# Designing a minibinder against a bacterial PBECR2 nuclease fold domain-containing protein

Target sequence: LGETNIEHMKSEHPDDFEKYFNQLKNILSAPDYIAKHPKKPSIEYIKVFYDEDKKDHVLVAVRASNRGVFYARSLFIMSDEKVEKYRKKGALIEYEKE

Starting binder sequence: SRRMREGADRIAAAYSDFYKAGRDNLRLKARLRRAVERALRIAREEGESELVVESLEEMLRALEADGPNMYFELFEHITFLYHYFFVENPQ

Folding the sequences together gives this model.
């Protein structure tokens, strides 16, 4: 039952992936926040979802390849501690509409 | 293009169904392959960037290879398609 082909996804956050993959387009095209990695050509798209009484900050990390192609490296729900750290550092930049 | 954005949505939906059912569900695997093949035909007809065409071709190769990283490779390409057509080139 799919044990081997899930092992790489389990190294990230497999339950988070299953819950929020269907939102991937919305997270990328209409995030609530963007965070830019300070050293890597990496953009983090963050969207807030409400699941009954839980508030999930879902992050998709996207990295540019050498050809300028943007690939996702991960999709997961941020811990409350990580959200607060991003807020304190000013890393959560509200998404601006053009 | 609208056809390519619709194609990306069809691929993502087929991927989600296939992922949930497991890699041994050959019917759902074939449905995903067909969605990718359809998008590839449209990309060629519309003269899309070689990056888009190569991504779709790599998805077909990943499905054929059926390797241990198949799902992750497909996820990477689906994200590229969404980023390309809905973030970088939304028109």

All structures and outcomes described here are computed, and none has been measured.

## 1. What does p.Phe75Leu do to the starting design?

Binder Phe75, in helix 4, contacts target Met9, Phe17, Phe21, Leu24 and Ala72. Predicted binding is much weaker, and the model cannot place the mutant reliably. Leucine is probably too small to fill this hydrophobic patch.

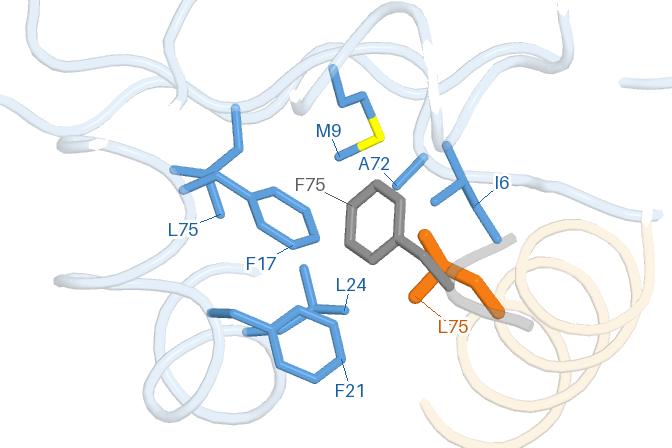
Edit p.Phe75Leu near target Met9, Phe17 and Phe21, with the old side chain gray, the new one orange and target residues blue. The close-ups each come from a single predicted structure, whose polar contacts are dashed; the discussion ignores those that don't recur across predictions.

## 2. How does p.Phe80Tyr/p.Tyr82Ala fare?

In helix 4, binder Phe80 rests on target Val69, and binder Tyr82 on target Leu24 and Lys25. The mutant is far less likely to bind, by the model, and has no dependable pose. Either the added hydroxyl or the lost ring could be responsible.

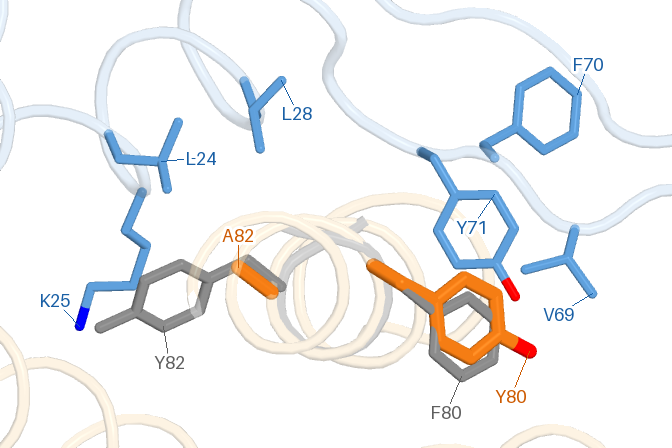
Edits p.Phe80Tyr/p.Tyr82Ala, overlaid on the earlier pose, near target Leu24, Lys25 and Val69.

## 3. What follows from p.Tyr15His?

Binder Tyr15, in helix 1, lies against target Phe17 and Phe21. The mutant comes out far behind in the prediction, its placement uncertain. A smaller, more polar ring may cover these phenylalanines poorly.

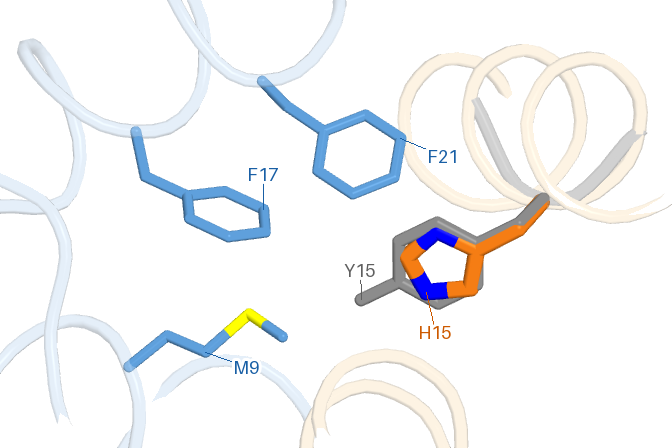
Edit p.Tyr15His, overlaid on the earlier pose, near target Phe17 and Phe21.

## 4. What happens with p.Arg23Gly/p.Thr79Met?

The binder's loop residue Arg23 has no lasting target contact, while its Thr79, in helix 4, touches target Ala72. The modelled interface deteriorates sharply, leaving no trustworthy pose. Methionine may crowd the target, or glycine may loosen the loop.

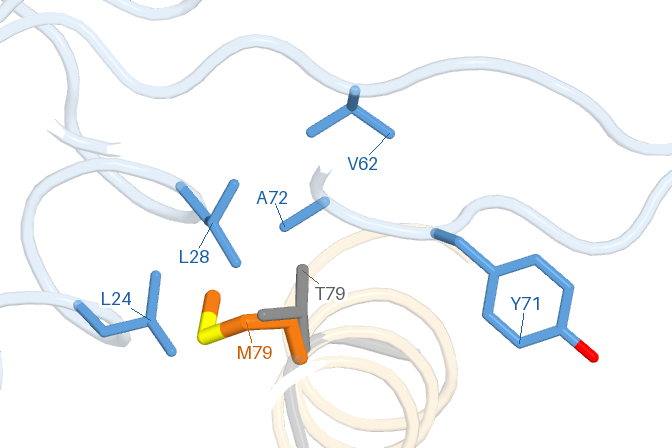
Edit p.Thr79Met, overlaid on the earlier pose, near target Tyr71 and Ala72.

## 5. What about p.Thr79Tyr?

This single edit replaces the same binder threonine that meets target Ala72. The mutant is expected to be a much weaker binder, again without a reliable placement. Both larger replacements fare badly, which suggests limited room here.

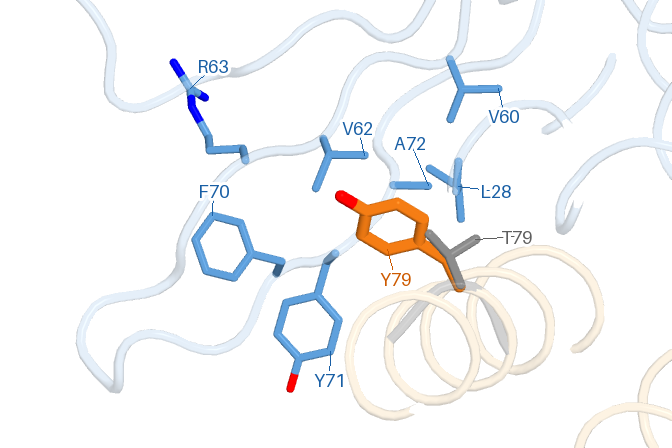
Edit p.Thr79Tyr, overlaid on the earlier pose, near target Val62, Tyr71 and Ala72.

## 6. What is the effect of p.Tyr71Trp?

Binder Tyr71, in helix 4, makes no consistent contact with the target. Predicted binding is about the same, and the edit is not kept. Tryptophan also finds no steady partner. The salt bridge from binder Glu76 to target Arg73 disappears, apparently at little cost.

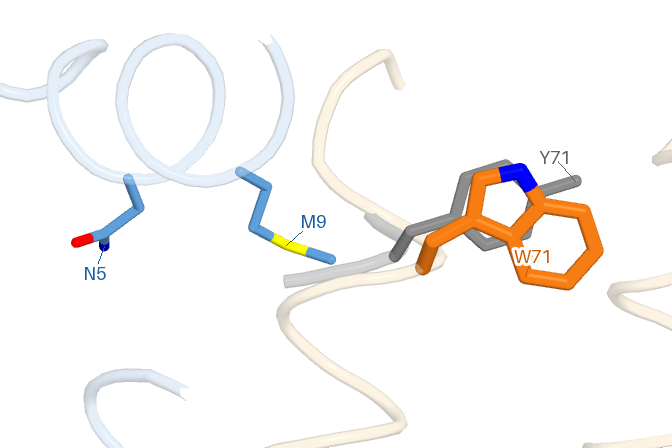
Edit p.Tyr71Trp near target Asn5 and Met9.

## 7. Where does p.Asn69His/p.His83Phe lead?

The binder's loop residue Asn69 has no regular target partner. Its His83, in helix 4, hydrogen-bonds to target Tyr45 and presses against that ring and target Phe70. The mutant falls far behind in the prediction, with no convincing pose. Phenylalanine cannot make that hydrogen bond, though the loop edit may also contribute.

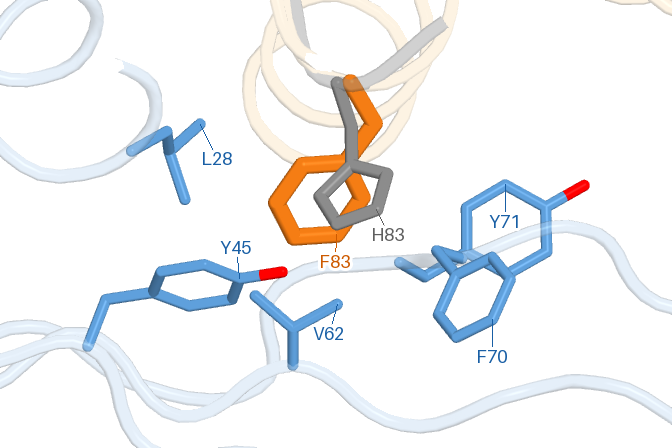
Edit p.His83Phe, overlaid on the earlier pose, near target Tyr45 and Phe70.

## 8. How does p.Phe75Tyr/p.Glu76Met compare?

Binder Phe75 occupies the hydrophobic patch, while binder Glu76 touches target Tyr71 and pairs with target Arg73. Predicted binding is far weaker, and the pose is uncertain. A hydroxyl may be unwelcome in the patch, and methionine removes a polar group, but the effects cannot be separated.

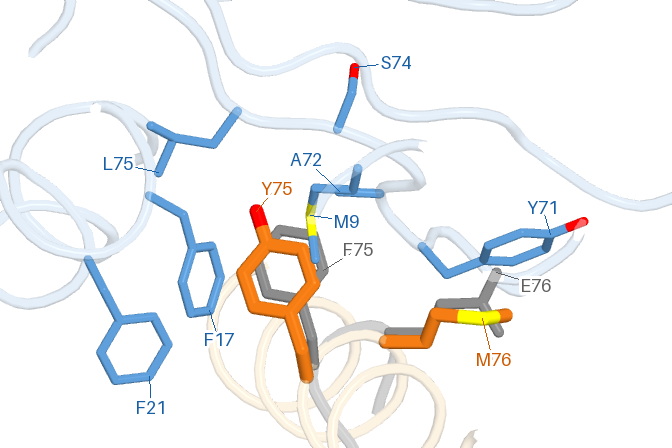
Edits p.Phe75Tyr/p.Glu76Met near target Phe17, Phe21 and Tyr71.

## 9. What comes of p.Pro68Thr?

Binder Pro68 sits in a loop without steady target contact. The mutant comes out roughly level in the prediction and is not kept. Threonine does not engage the target either, which probably explains the tolerance.

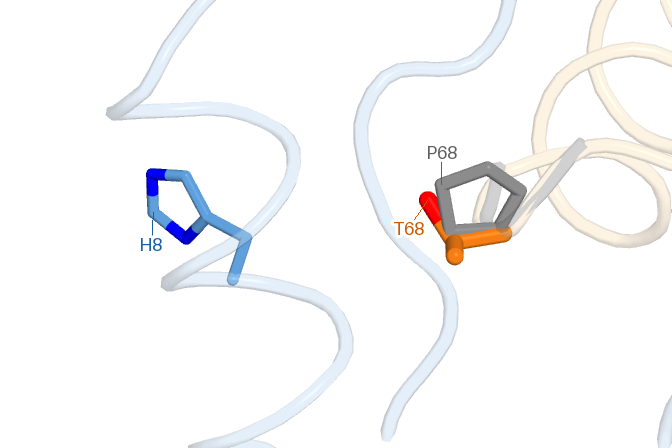
Edit p.Pro68Thr near target His8.

## 10. What does p.His83Glu do?

Binder His83 both hydrogen-bonds to target Tyr45 and packs against target Tyr45 and Phe70. The modelled interface deteriorates greatly. Glutamate keeps the bond but loses the packing, and new contacts from binder Tyr71 and Phe72 to target Ile6 do not compensate. With mutant 7, this suggests the site needs both a ring and a polar group.

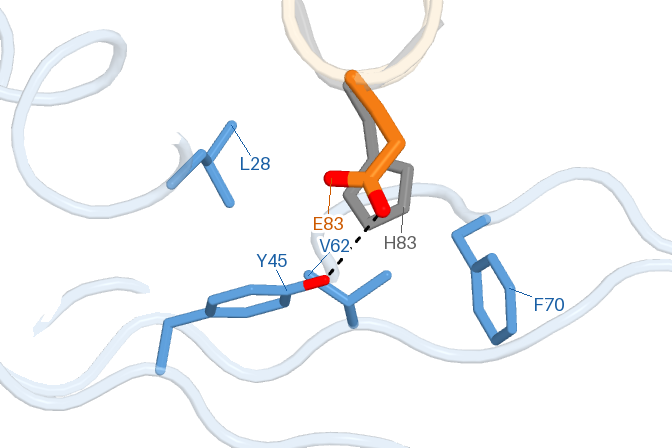
Edit p.His83Glu near target Tyr45 and Phe70.

## 11. How does p.Ile78Val fare?

Binder Ile78, in helix 4, leans on target Phe21. The mutant is expected to be a weaker binder. Valine still reaches that ring but, one carbon smaller, may fit less snugly. Binder Glu76 also loses its salt bridge to target Arg73, although mutant 6 tolerates that loss.

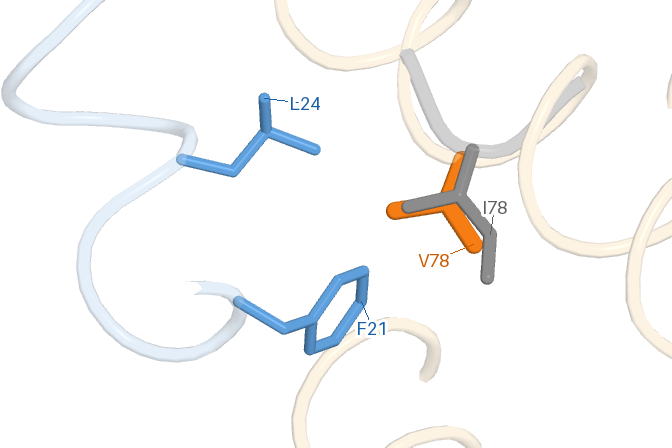
Edit p.Ile78Val near target Phe21 and Leu24.

## 12. What happens with p.Tyr71Phe/p.Phe75Met?

Binder Tyr71 has no steady target partner, whereas binder Phe75 sits among the target's hydrophobic side chains. By the model, the mutant is much less likely to bind, and no pose is dependable. Given mutants 1 and 6, losing the ring at position 75 is the likelier cause, though it is not isolated here.

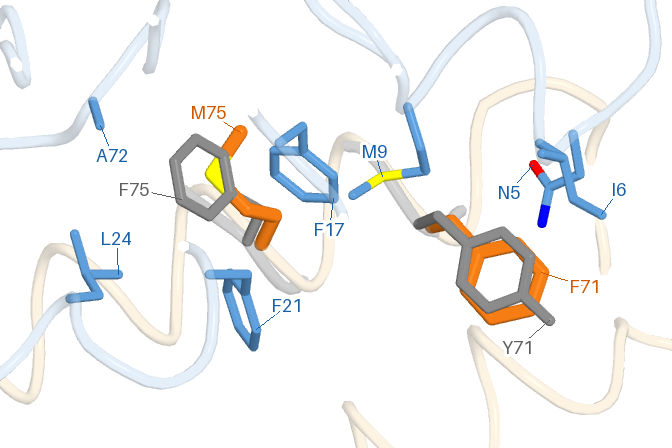
Edits p.Tyr71Phe/p.Phe75Met near target Met9, Phe17 and Phe21.

## 13. What follows from p.Ala12Leu/p.Glu76Gln?

Binder Ala12, in helix 1, touches target Phe21. Binder Glu76 contacts target Tyr71 and forms the salt bridge to target Arg73. The modelled interface improves, and this mutant becomes the parent, the design that receives further edits.

Binder Leu12 only grazes target Phe21, Asn22 and Lys25. Binder Gln76 gives up the salt bridge, but lies against target Ile6 and Tyr71 and hydrogen-bonds to the backbone of target Ala72. Its amide can donate a hydrogen bond, as a charged glutamate cannot, which may help, but neither edit is tested alone.

Elsewhere, binder Asp9 gains packing against target Lys25, and binder Tyr19 gains a hydrogen bond to target Glu18 and contact with target Phe21. Binder Tyr15 loses touch with target Phe17, and binder Ile78 with target Phe21.

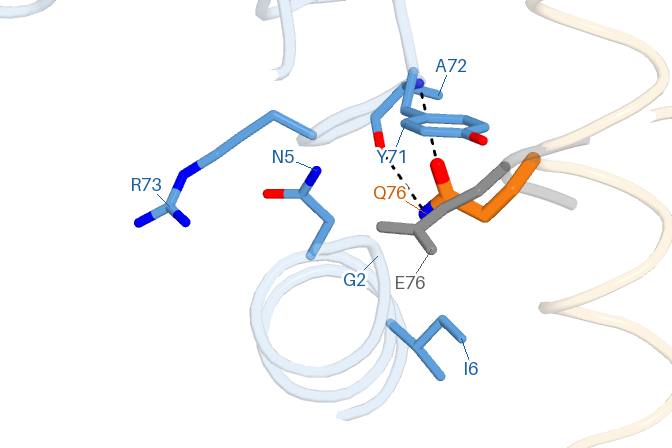
Edit p.Glu76Gln near target Ile6, Tyr71, Ala72 and Arg73.

## 14. What is the effect of p.Phe75Glu?

In the parent, binder Phe75 still faces the target's hydrophobic patch. Predicted binding is much weaker, with no reliable placement. Losing the ring and burying a charge are both likely to be costly.

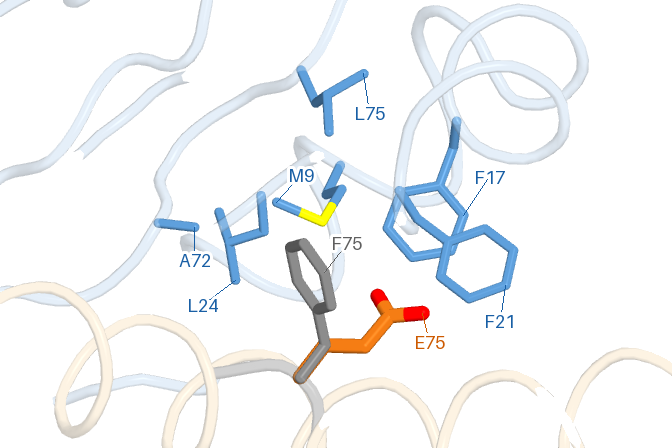
Edit p.Phe75Glu, overlaid on the earlier pose, near target Met9, Phe17, Phe21 and Leu24.

## 15. What about p.Phe72Tyr?

In the parent, binder Phe72 of helix 4 contacts target Ile6, Met9, Lys10 and Phe17. The mutant is expected to be a stronger binder and becomes the parent. Tyrosine touches the same residues, so the contacts do not explain the gain. Its hydroxyl may suit a partly exposed edge.

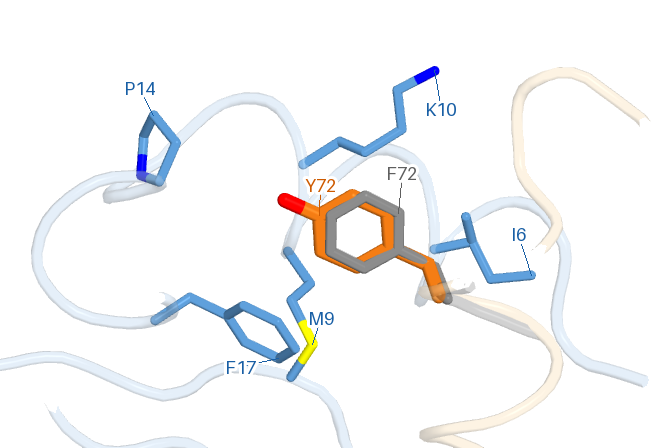
Edit p.Phe72Tyr near target Ile6, Met9, Lys10 and Phe17.

## 16. Where does p.Asn69Asp lead?

Binder Asn69 now rests on target Ile6 and hydrogen-bonds to target Lys10. The mutant comes out ahead in the prediction and is carried forward. Aspartate merely brushes target His8, and binder Tyr72 loses contact with target Ile6 and Lys10. However, binder Glu58 now packs against target Thr4 and hydrogen-bonds to its side chain and backbone, so the benefit may be indirect.

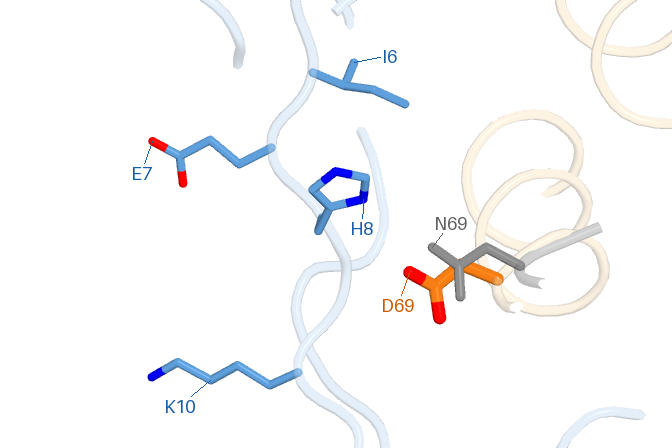
Edit p.Asn69Asp near target Ile6, His8 and Lys10.

## 17. How does p.Tyr15Phe compare?

In the parent, binder Tyr15 lies against target Phe21. The modelled interface deteriorates, so the parent stays. Phenylalanine keeps that contact, but binder Glu58 loses its hold on target Thr4. Binder Asp69 gains contact with target Ile6 and a salt bridge to target Lys10, and binder Tyr19 hydrogen-bonds to target Glu18. The Thr4 contacts may be worth more than these gains, but why removing a hydroxyl shifts them is unclear.

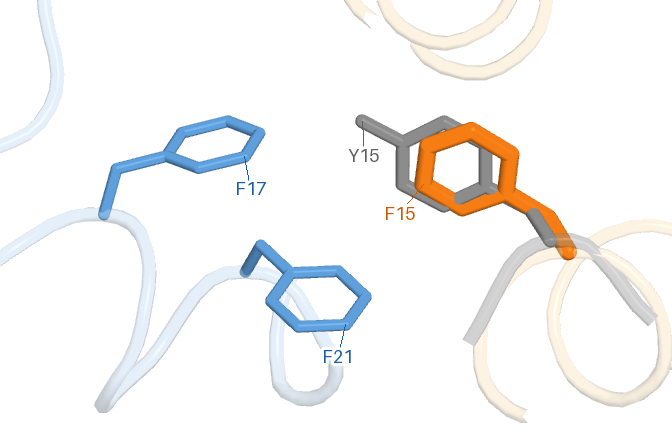
Edit p.Tyr15Phe near target Phe17 and Phe21.

## 18. What comes of p.Lys20Met/p.Glu50Ala?

Binder Lys20, in helix 1, skims target Phe21 and Asn22, and binder Glu50, in helix 3, skims target Arg67. The mutant is far less likely to bind, by the model, and its placement is uncertain. Such light contacts do not explain so large a drop, though the lost charges might matter.

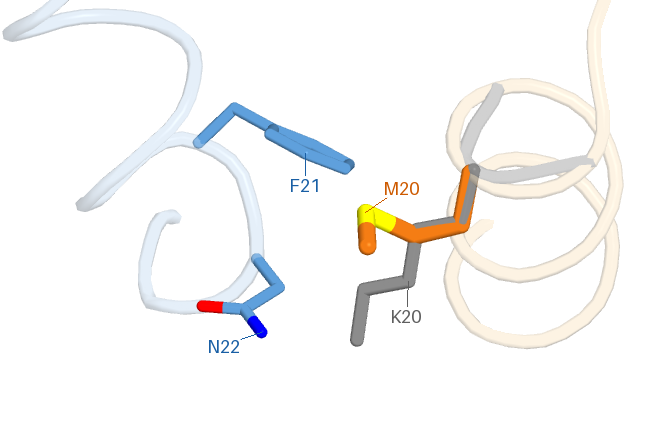
Edit p.Lys20Met, overlaid on the earlier pose, near target Phe21 and Asn22.

## What does this target want from a binder?

The best design is mutant 16, carrying p.Ala12Leu/p.Asn69Asp/p.Phe72Tyr/p.Glu76Gln. Its predicted binding is much stronger than the starting design's, and its interface is modelled with confidence.

Final binder sequence: SRRMREGADRILAAYSDFYKAGRDNLRLKARLRRAVERALRIAREEGESELVVESLEEMLRALEADGPDMYYELFQHITFLYHYFFVENPQ

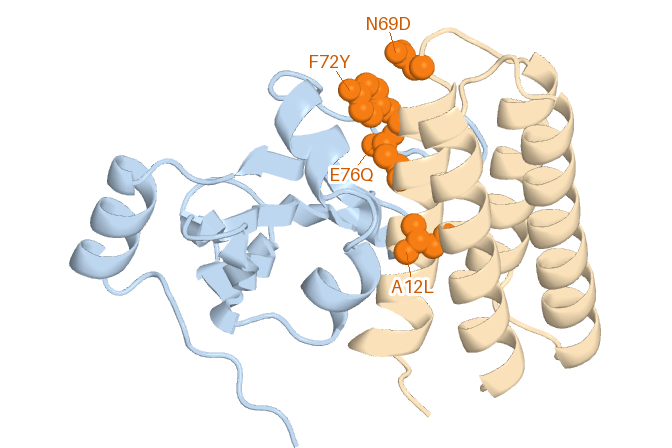
The final complex, with the target pale blue, the binder pale orange and side chains that differ from the start as orange spheres.

The predictions favor an aromatic center, with binder Phe75 among target Met9, Phe17, Phe21 and Leu24, and binder Tyr15 and Tyr72 at its flanks. They also favor a compact residue at binder position 79 against target Ala72, isoleucine over valine at 78, and histidine at 83 to pack and hydrogen-bond with target Tyr45. Binder Phe80 and Tyr82 add hydrophobic contact, though they are only tested together.

Around this center, the predictions favor binder Gln76, tested with Leu12, bonding to the target backbone, and binder Asp69, which comes with binder Glu58 holding target Thr4. The modelled interface also has untested salt bridges from binder Asp9, Glu54 and Arg61 to target Lys25, Arg67 and Glu3, respectively.

The predictions argue against replacing binder Phe75, Tyr15 or His83, enlarging binder Thr79, or removing the charges of binder Lys20 and Glu50 together.